The target was the mobilization protein from Acidithiobacillaceae.

Target sequence: MEKQKRHRRTAEERLADLEAKKLQMEARMREQMNKIEEQKRRLQENPKLKRERDAQRRMLVDRISRLANGWEATQILAAVAEVYERVNGDEAKMNALHQRGEALMQELKPRRGRRPRNSI

Starting binder: MSEEFRRLLEEAERLMEDVLDYIAEPDPALADRAREFLETFRRMVEALERASPDEELELSEDLVRFMNRYFDFLDPVFRRIRRLLERRRRRGGS

Folding the sequences together gives this model.
Amino acid sequence: MEKQKRHRRTAEERLADLEAKKLQMEARMREQMNKIEEQKRRLQENPKLKRERDAQRRMLVDRISRLANGWEATQILAAVAEVYERVNGDEAKMNALHQRGEALMQELKPRRGRRPRNSI
Amino acid sequence: MSEEFRRLLEEAERLMEDVLDYIAEPDPALADRAREFLETFRRMVEALERASPDEELELSEDLVRFMNRYFDFLDPVFRRIRRLLERRRRRGGS
């Protein structure tokens, strides 16, 4: 009576499995590129959103330049890092920073000339 | 999007362990190149995980292009492994 041989995966079978896994990974990567291309197409088809994002960035850069007039970019970067380290993780300090930022956005908006007056 | 690339990195790490079983001793220079590719992939995935929404799309594109170069690199590696296995078979090895 023949003894039944135990089947073990050969080195060639292991290699074929690895090659199949590589092909699987390539297919998933192709799917990711398709998603990226679709996202790019949607952004191009909605030029209003792109213009709004660009305008927000320009407005922020303009306000920073007016606020930190005469500062180098490296000084601005260091100042942001220092504030971040002091307030990050403290919700009350983060909220206060946000409130001040909103007030600065209003102060730095372009306005026609105005006279000092008592205002409410 | 970063979650899917994280899964792909983990799969690439397991694949590399198996590939290195074949090449680390007979071709240590090729093994070192393979490890360098994987380390670069890890750093790019970590950068994507930290990315802002404005950066995410561009970094994802870079990562896909890098992975295509990685898969292109693997083609000659698999051919080398296949040649090593054929030589062993021709010599009557076990």

Nothing was measured in the lab: every structure and every effect below came from computational prediction.

## Variant 1: S60G/F71Y

Both mutations fell in the binder's helix 3, where S60 rested on target I36 and F71 lay against target K22, M25 and E26. Predicted binding was weaker than for the starting design, and no reliable pose emerged. Glycine may have loosened the helix, or the tyrosine hydroxyl may have fitted poorly.

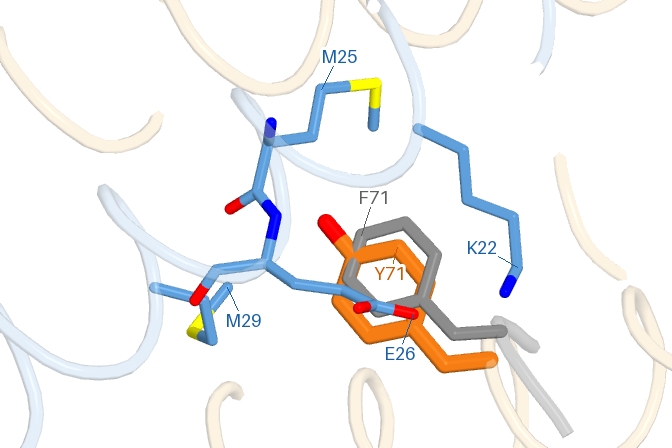
F71Y near target K22, M25, E26 and M29, with the old side chain gray, the new one orange and the target blue. Each close-up shows one of several predicted models, with close polar atoms joined by dashes; the text follows the consensus of the predictions, so the two can differ.

## Variant 2: S60K

The serine beside target I36 became lysine. Predicted binding hardly changed. K60 still touched I36, suggesting room for a long, flexible side chain.

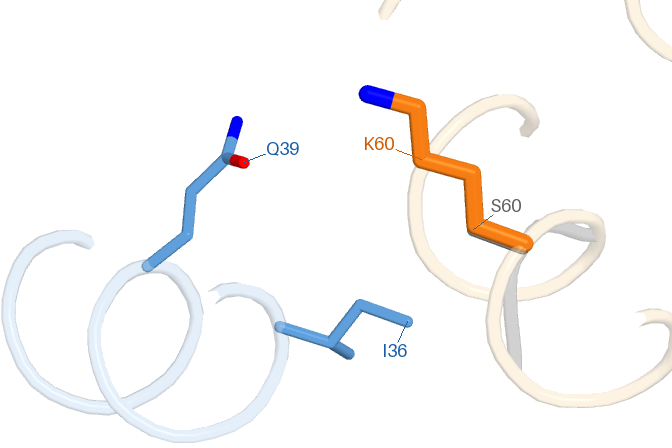
S60K beside target I36 and Q39.

## Variant 3: E11R/L57K

In helix 1, binder E11 had touched target M25 and formed a salt bridge with R28. In helix 3, L57 had covered target I36 and K40. The pair weakened predicted binding and left the pose uncertain. Each mutation put a positive charge near a basic target residue, so repulsion was plausible at either site.

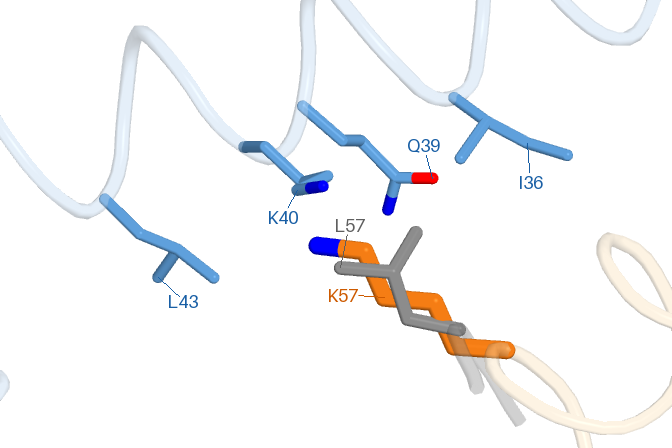
L57K near target I36, Q39, K40 and L43.

## Variant 4: D75S

Binder D75, in helix 3, had formed a salt bridge with target K22. With serine there, predicted binding was much weaker, and no dependable pose was found. A short, neutral side chain could not replace the charge pair, which probably helped anchor the helix.

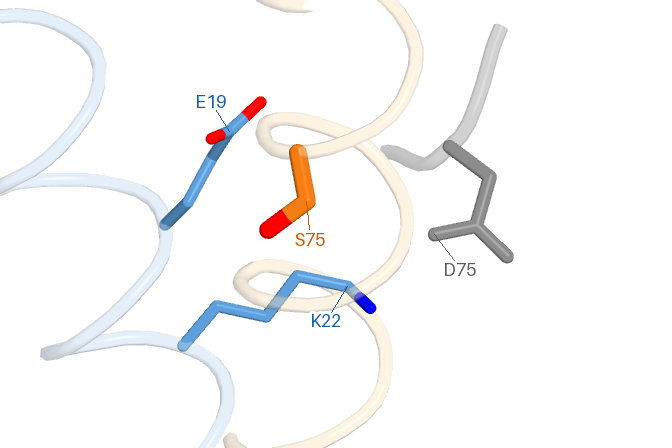
D75S near target E19 and K22.

## Variant 5: F71S/F78Y

Binder F71 had contacted target K22, M25 and E26, while F78, two turns along, nestled among L15, L18, E19 and K22. Predicted binding fell sharply, with no trustworthy pose. Serine removed nonpolar bulk and tyrosine brought a hydroxyl to a leucine-rich patch; either could have been responsible.

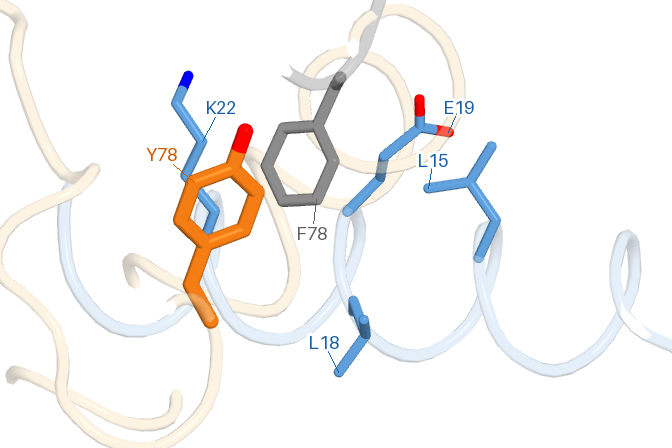
F78Y among target L15, L18, E19 and K22.

## Variant 6: E58D/F71L

Binder E58, in helix 3, had no consistent target contact, and F71 lay against target K22, M25 and E26. Predicted binding was stronger, making this the best design so far, and both mutations were carried forward.

The pose shifted. L71 settled against target E26 and M29, while D58 only grazed Q56. Binder F5, L8 and L15 picked up target I36, Q32 and M25, respectively, though some helix 3 contacts were lost. A smaller but still hydrophobic residue at 71 may have let the helices seat better, but neither mutation was tested alone.

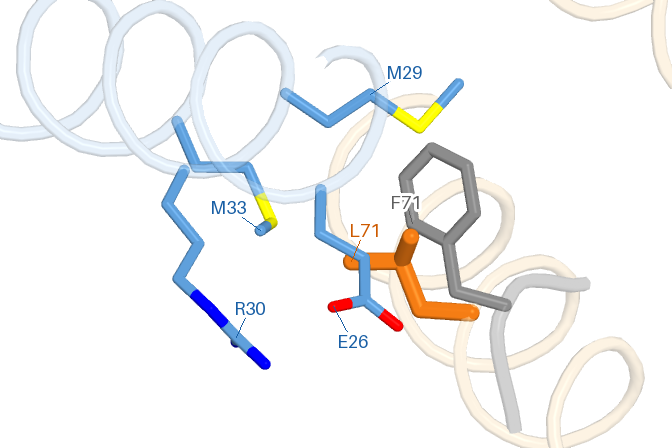
F71L near target E26, M29, R30 and M33.

## Variant 7: R69L/L85M

In helix 3 of the best design so far, R69 paired with target E91 and L85 touched target L15. Predicted binding became much weaker, and the pose could not be placed reliably. Losing the salt bridge or replacing leucine with the more flexible methionine might have explained it.

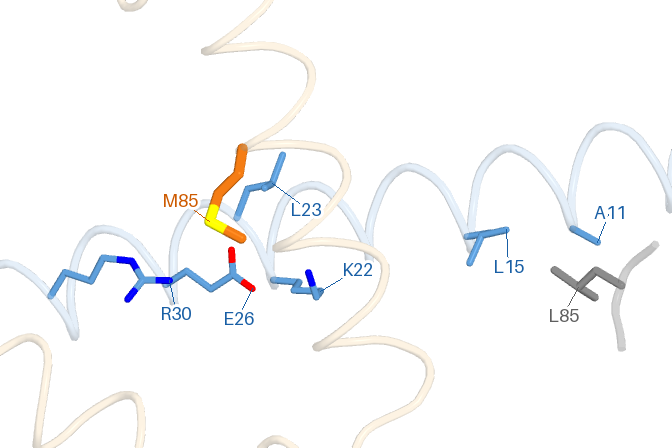
L85M with target residues including A11 and L15.

## Variant 8: G92E

G92 sat in the binder's C-terminal loop without any lasting target contact. Glutamate left predicted binding about the same. It found no steady partner either, consistent with a tail outside the interface.

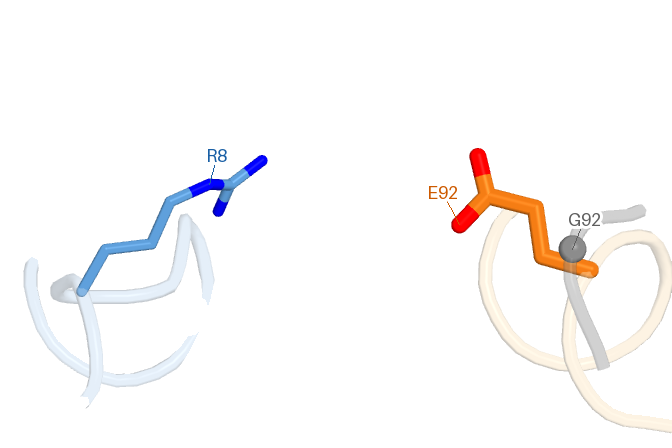
G92E near target R8.

## Variant 9: E4T/R82W

Binder E4, early in helix 1, had a hydrogen bond to target Q32 and a salt bridge with K35. R82, late in helix 3, paired with target E19. The result was far weaker predicted binding and no settled pose. Charge pairs were removed at both ends of the interface, and the bulky tryptophan may also have been hard to accommodate.

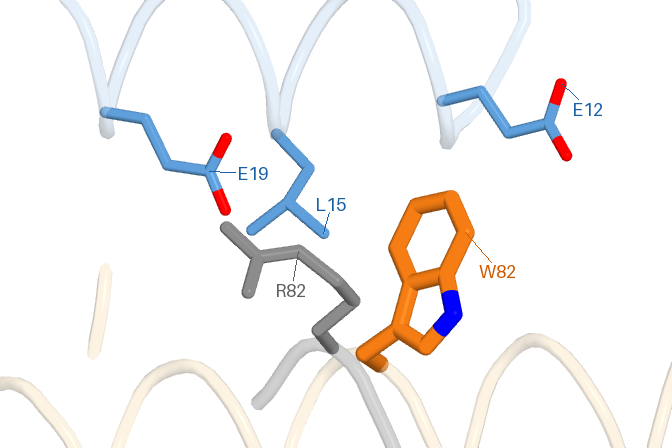
R82W near target E12, L15 and E19.

## Variant 10: S60N

Binder S60 still rested on target I36. Asparagine made no appreciable difference to predicted binding. Like lysine, it kept that contact, so the position appeared tolerant of polar residues.

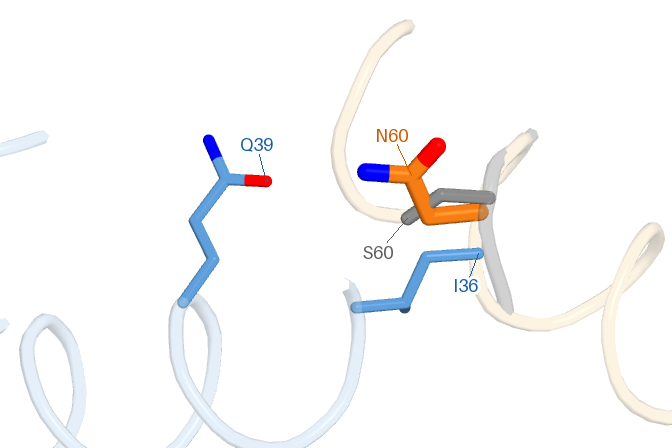
S60N beside target I36 and Q39.

## Variant 11: L8F

L8, in the binder's helix 1, lay against target R28, M29 and Q32. Predicted binding held level. The ring kept those contacts and reached target M25, but binder F5 and L57 lost contact with target I36 and K40, so gains and losses may have cancelled.

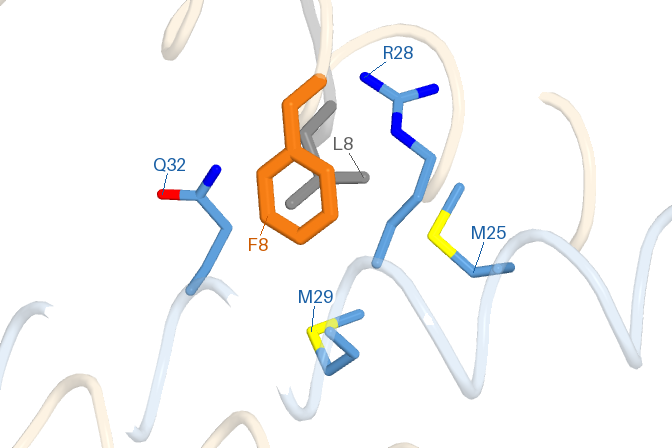
L8F against target M25, R28, M29 and Q32.

## Variant 12: F5E/M67I

Binder F5, in helix 1, had touched target Q32 and I36, and M67, in helix 3, had met target M29 and M33. Predicted binding was essentially unchanged. E5 hydrogen-bonded to Q32, while I67 kept both methionine contacts and added Q32. Binder L63 reached target I36, perhaps making up for the missing ring.

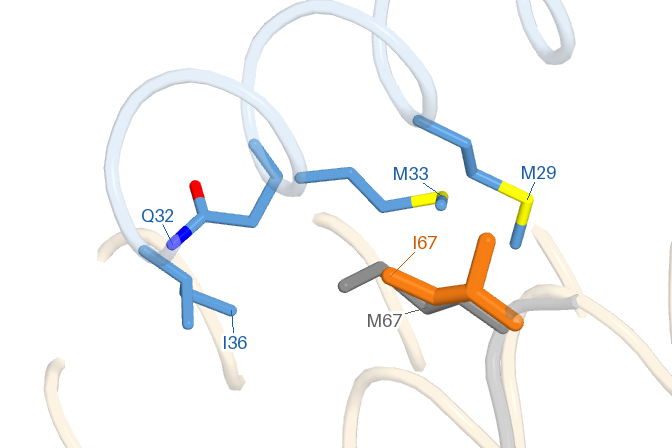
M67I near target M29, Q32, M33 and I36.

## Variant 13: E11Q

Binder E11 formed a salt bridge with target R28. Its neutral counterpart gave similar predicted binding. Q11 hydrogen-bonded to R28, suggesting that a polar partner sufficed there.

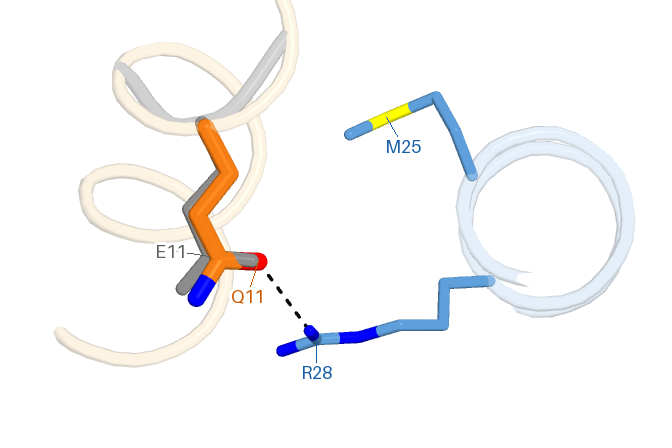
E11Q near target M25 and R28.

## Variant 14: V19S

V19, in the binder's helix 1, made no regular contact with the target. Predicted binding was much stronger with serine. This became the best design so far, with V19S carried forward alongside E58D/F71L.

S19 only brushed target L18, too little to explain the gain. The pose shifted again: binder Y22 reached target L15, and L57 gained target I36 and Q39, while binder F5 and V64 left I36. The smaller residue may have acted indirectly, by changing how the binder's helices settled.

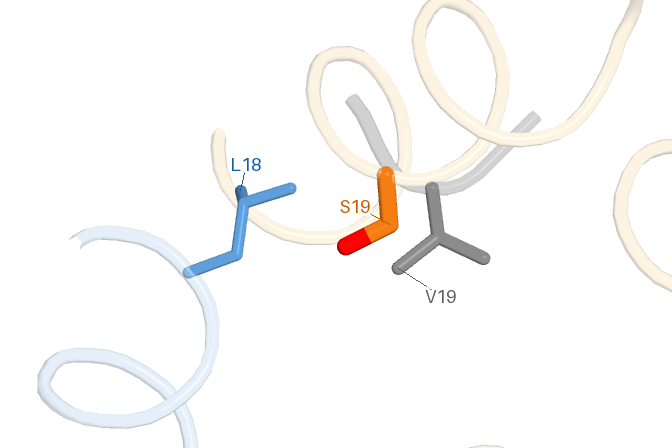
V19S beside target L18.

## Variant 15: E11D/N68M

Binder E11 paired with target R28, and N68, in helix 3, skimmed target M29. Predicted binding stayed close to that of the best design so far. The shorter D11 kept the salt bridge, and M68 lay against target M29 and R30 without evident benefit.

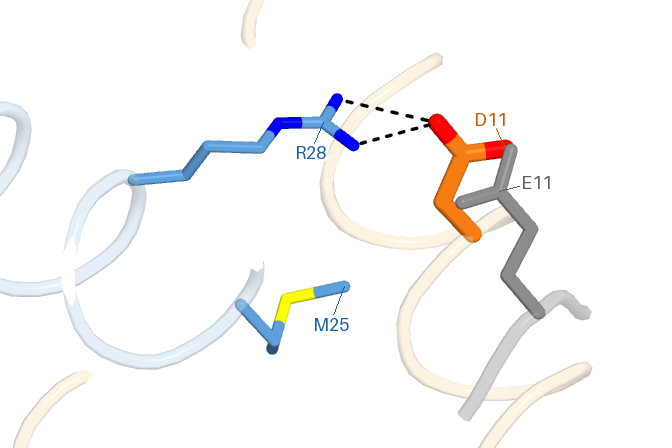
E11D near target M25 and R28.

## Variant 16: N68M

This variant changed only binder N68, which lightly touched target M29. Again, predicted binding did not move. M68 also only grazed M29, suggesting a position on the rim of the interface.

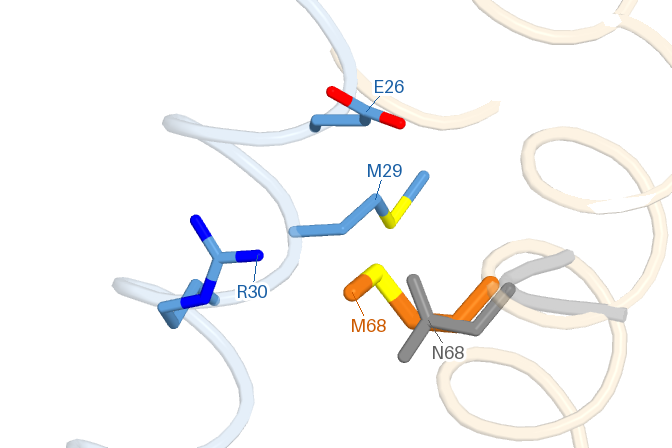
N68M near target E26, M29 and R30.

## Variant 17: F5M/Y22F

In helix 1, binder F5 touched target Q32. Y22 lay against target A11, R14, L15 and L18 and hydrogen-bonded to the A11 backbone. Predicted binding remained comparable. M5 scarcely reached Q32, while F22 kept the packing without the hydrogen bond, so the ring probably mattered more than its hydroxyl.

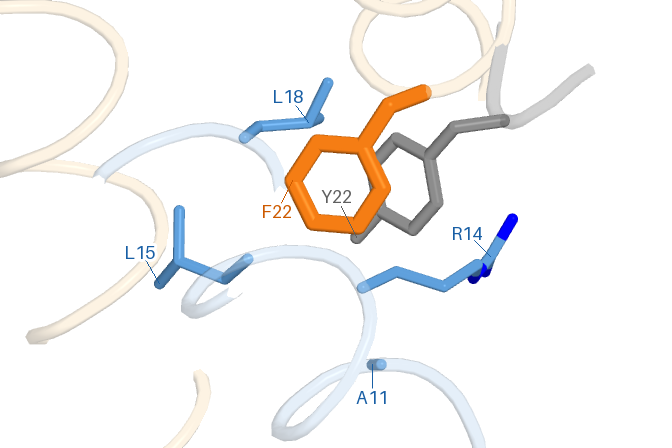
Y22F among target A11, R14, L15 and L18.

## Variant 18: D75Y/R82Q

Binder D75 paired with target K22, despite lying near the like-charged E26. R82 paired with target E19 and touched L15. Predicted binding weakened. The binder took a different pose, with Y75 grazing target Q32 and K35, and Q82 against Q39. The two lost salt bridges had probably helped set its position along the target helix.

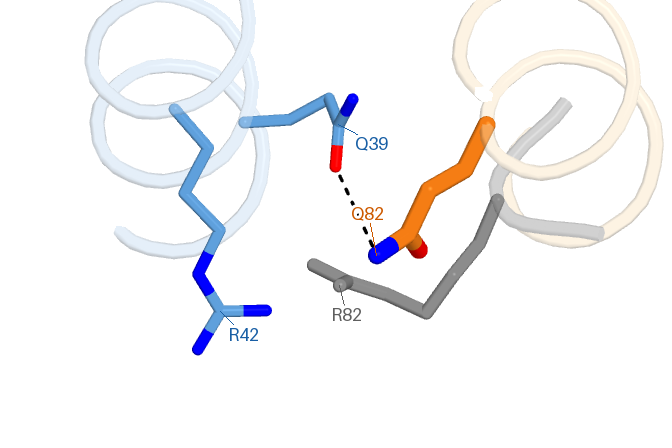
R82Q near target Q39 and R42.

## Variant 19: E56A

E56, in the binder's helix 3, had no persistent target contact. Alanine was neutral for predicted binding. It made no steady contact either, and a new salt bridge between binder D58 and target K40 brought no clear gain.

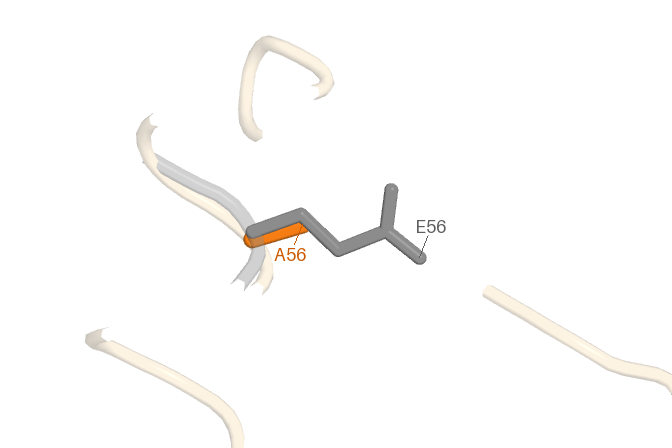
E56A, with no target residue close enough to draw.

The best design overall was variant 14, carrying V19S/E58D/F71L. Its predicted binding was much stronger than the starting design's, and its interface was modelled with confidence.

Final binder: MSEEFRRLLEEAERLMEDSLDYIAEPDPALADRAREFLETFRRMVEALERASPDEELDLSEDLVRFMNRYLDFLDPVFRRIRRLLERRRRRGGS

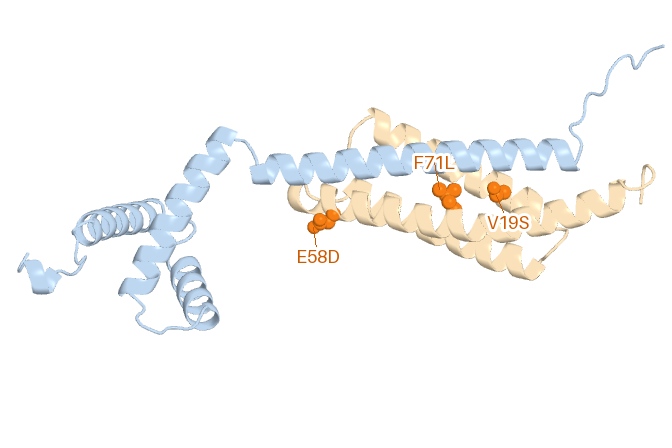
The final complex, with the target pale blue, the binder pale orange and the side chains changed from the start as orange spheres.

The predictions favored two binder helices laid along the target's helical stretch from A11 to K40. Hydrophobic residues carried the middle: binder L8, L15, V64, M67 and L71 surrounded target M25 and M29. At one end, binder Y22 and F78 covered target L15 and L18, with L85 nearby; at the other, L57 covered target I36. Leucine at 71 and a small serine at 19 belonged to the favored combination, though only the serine's benefit was isolated.

Among the charge pairs, the clearest preference was for an acid at binder 75 facing target K22. Keeping R82 opposite target E19 also looked prudent, although it was only changed alongside other mutations. Binder 11 accepted an acid or an amide opposite target R28, and positions 5, 56, 60, 68 and 92 tolerated the replacements tried.

The predictions argued against removing the charge at 75. Less certainly, because the evidence came from paired mutations, they disfavored positive charges facing target R28 or K40, polar groups at binder 71 and 78, and the changes tried at binder 4, 69 and 85.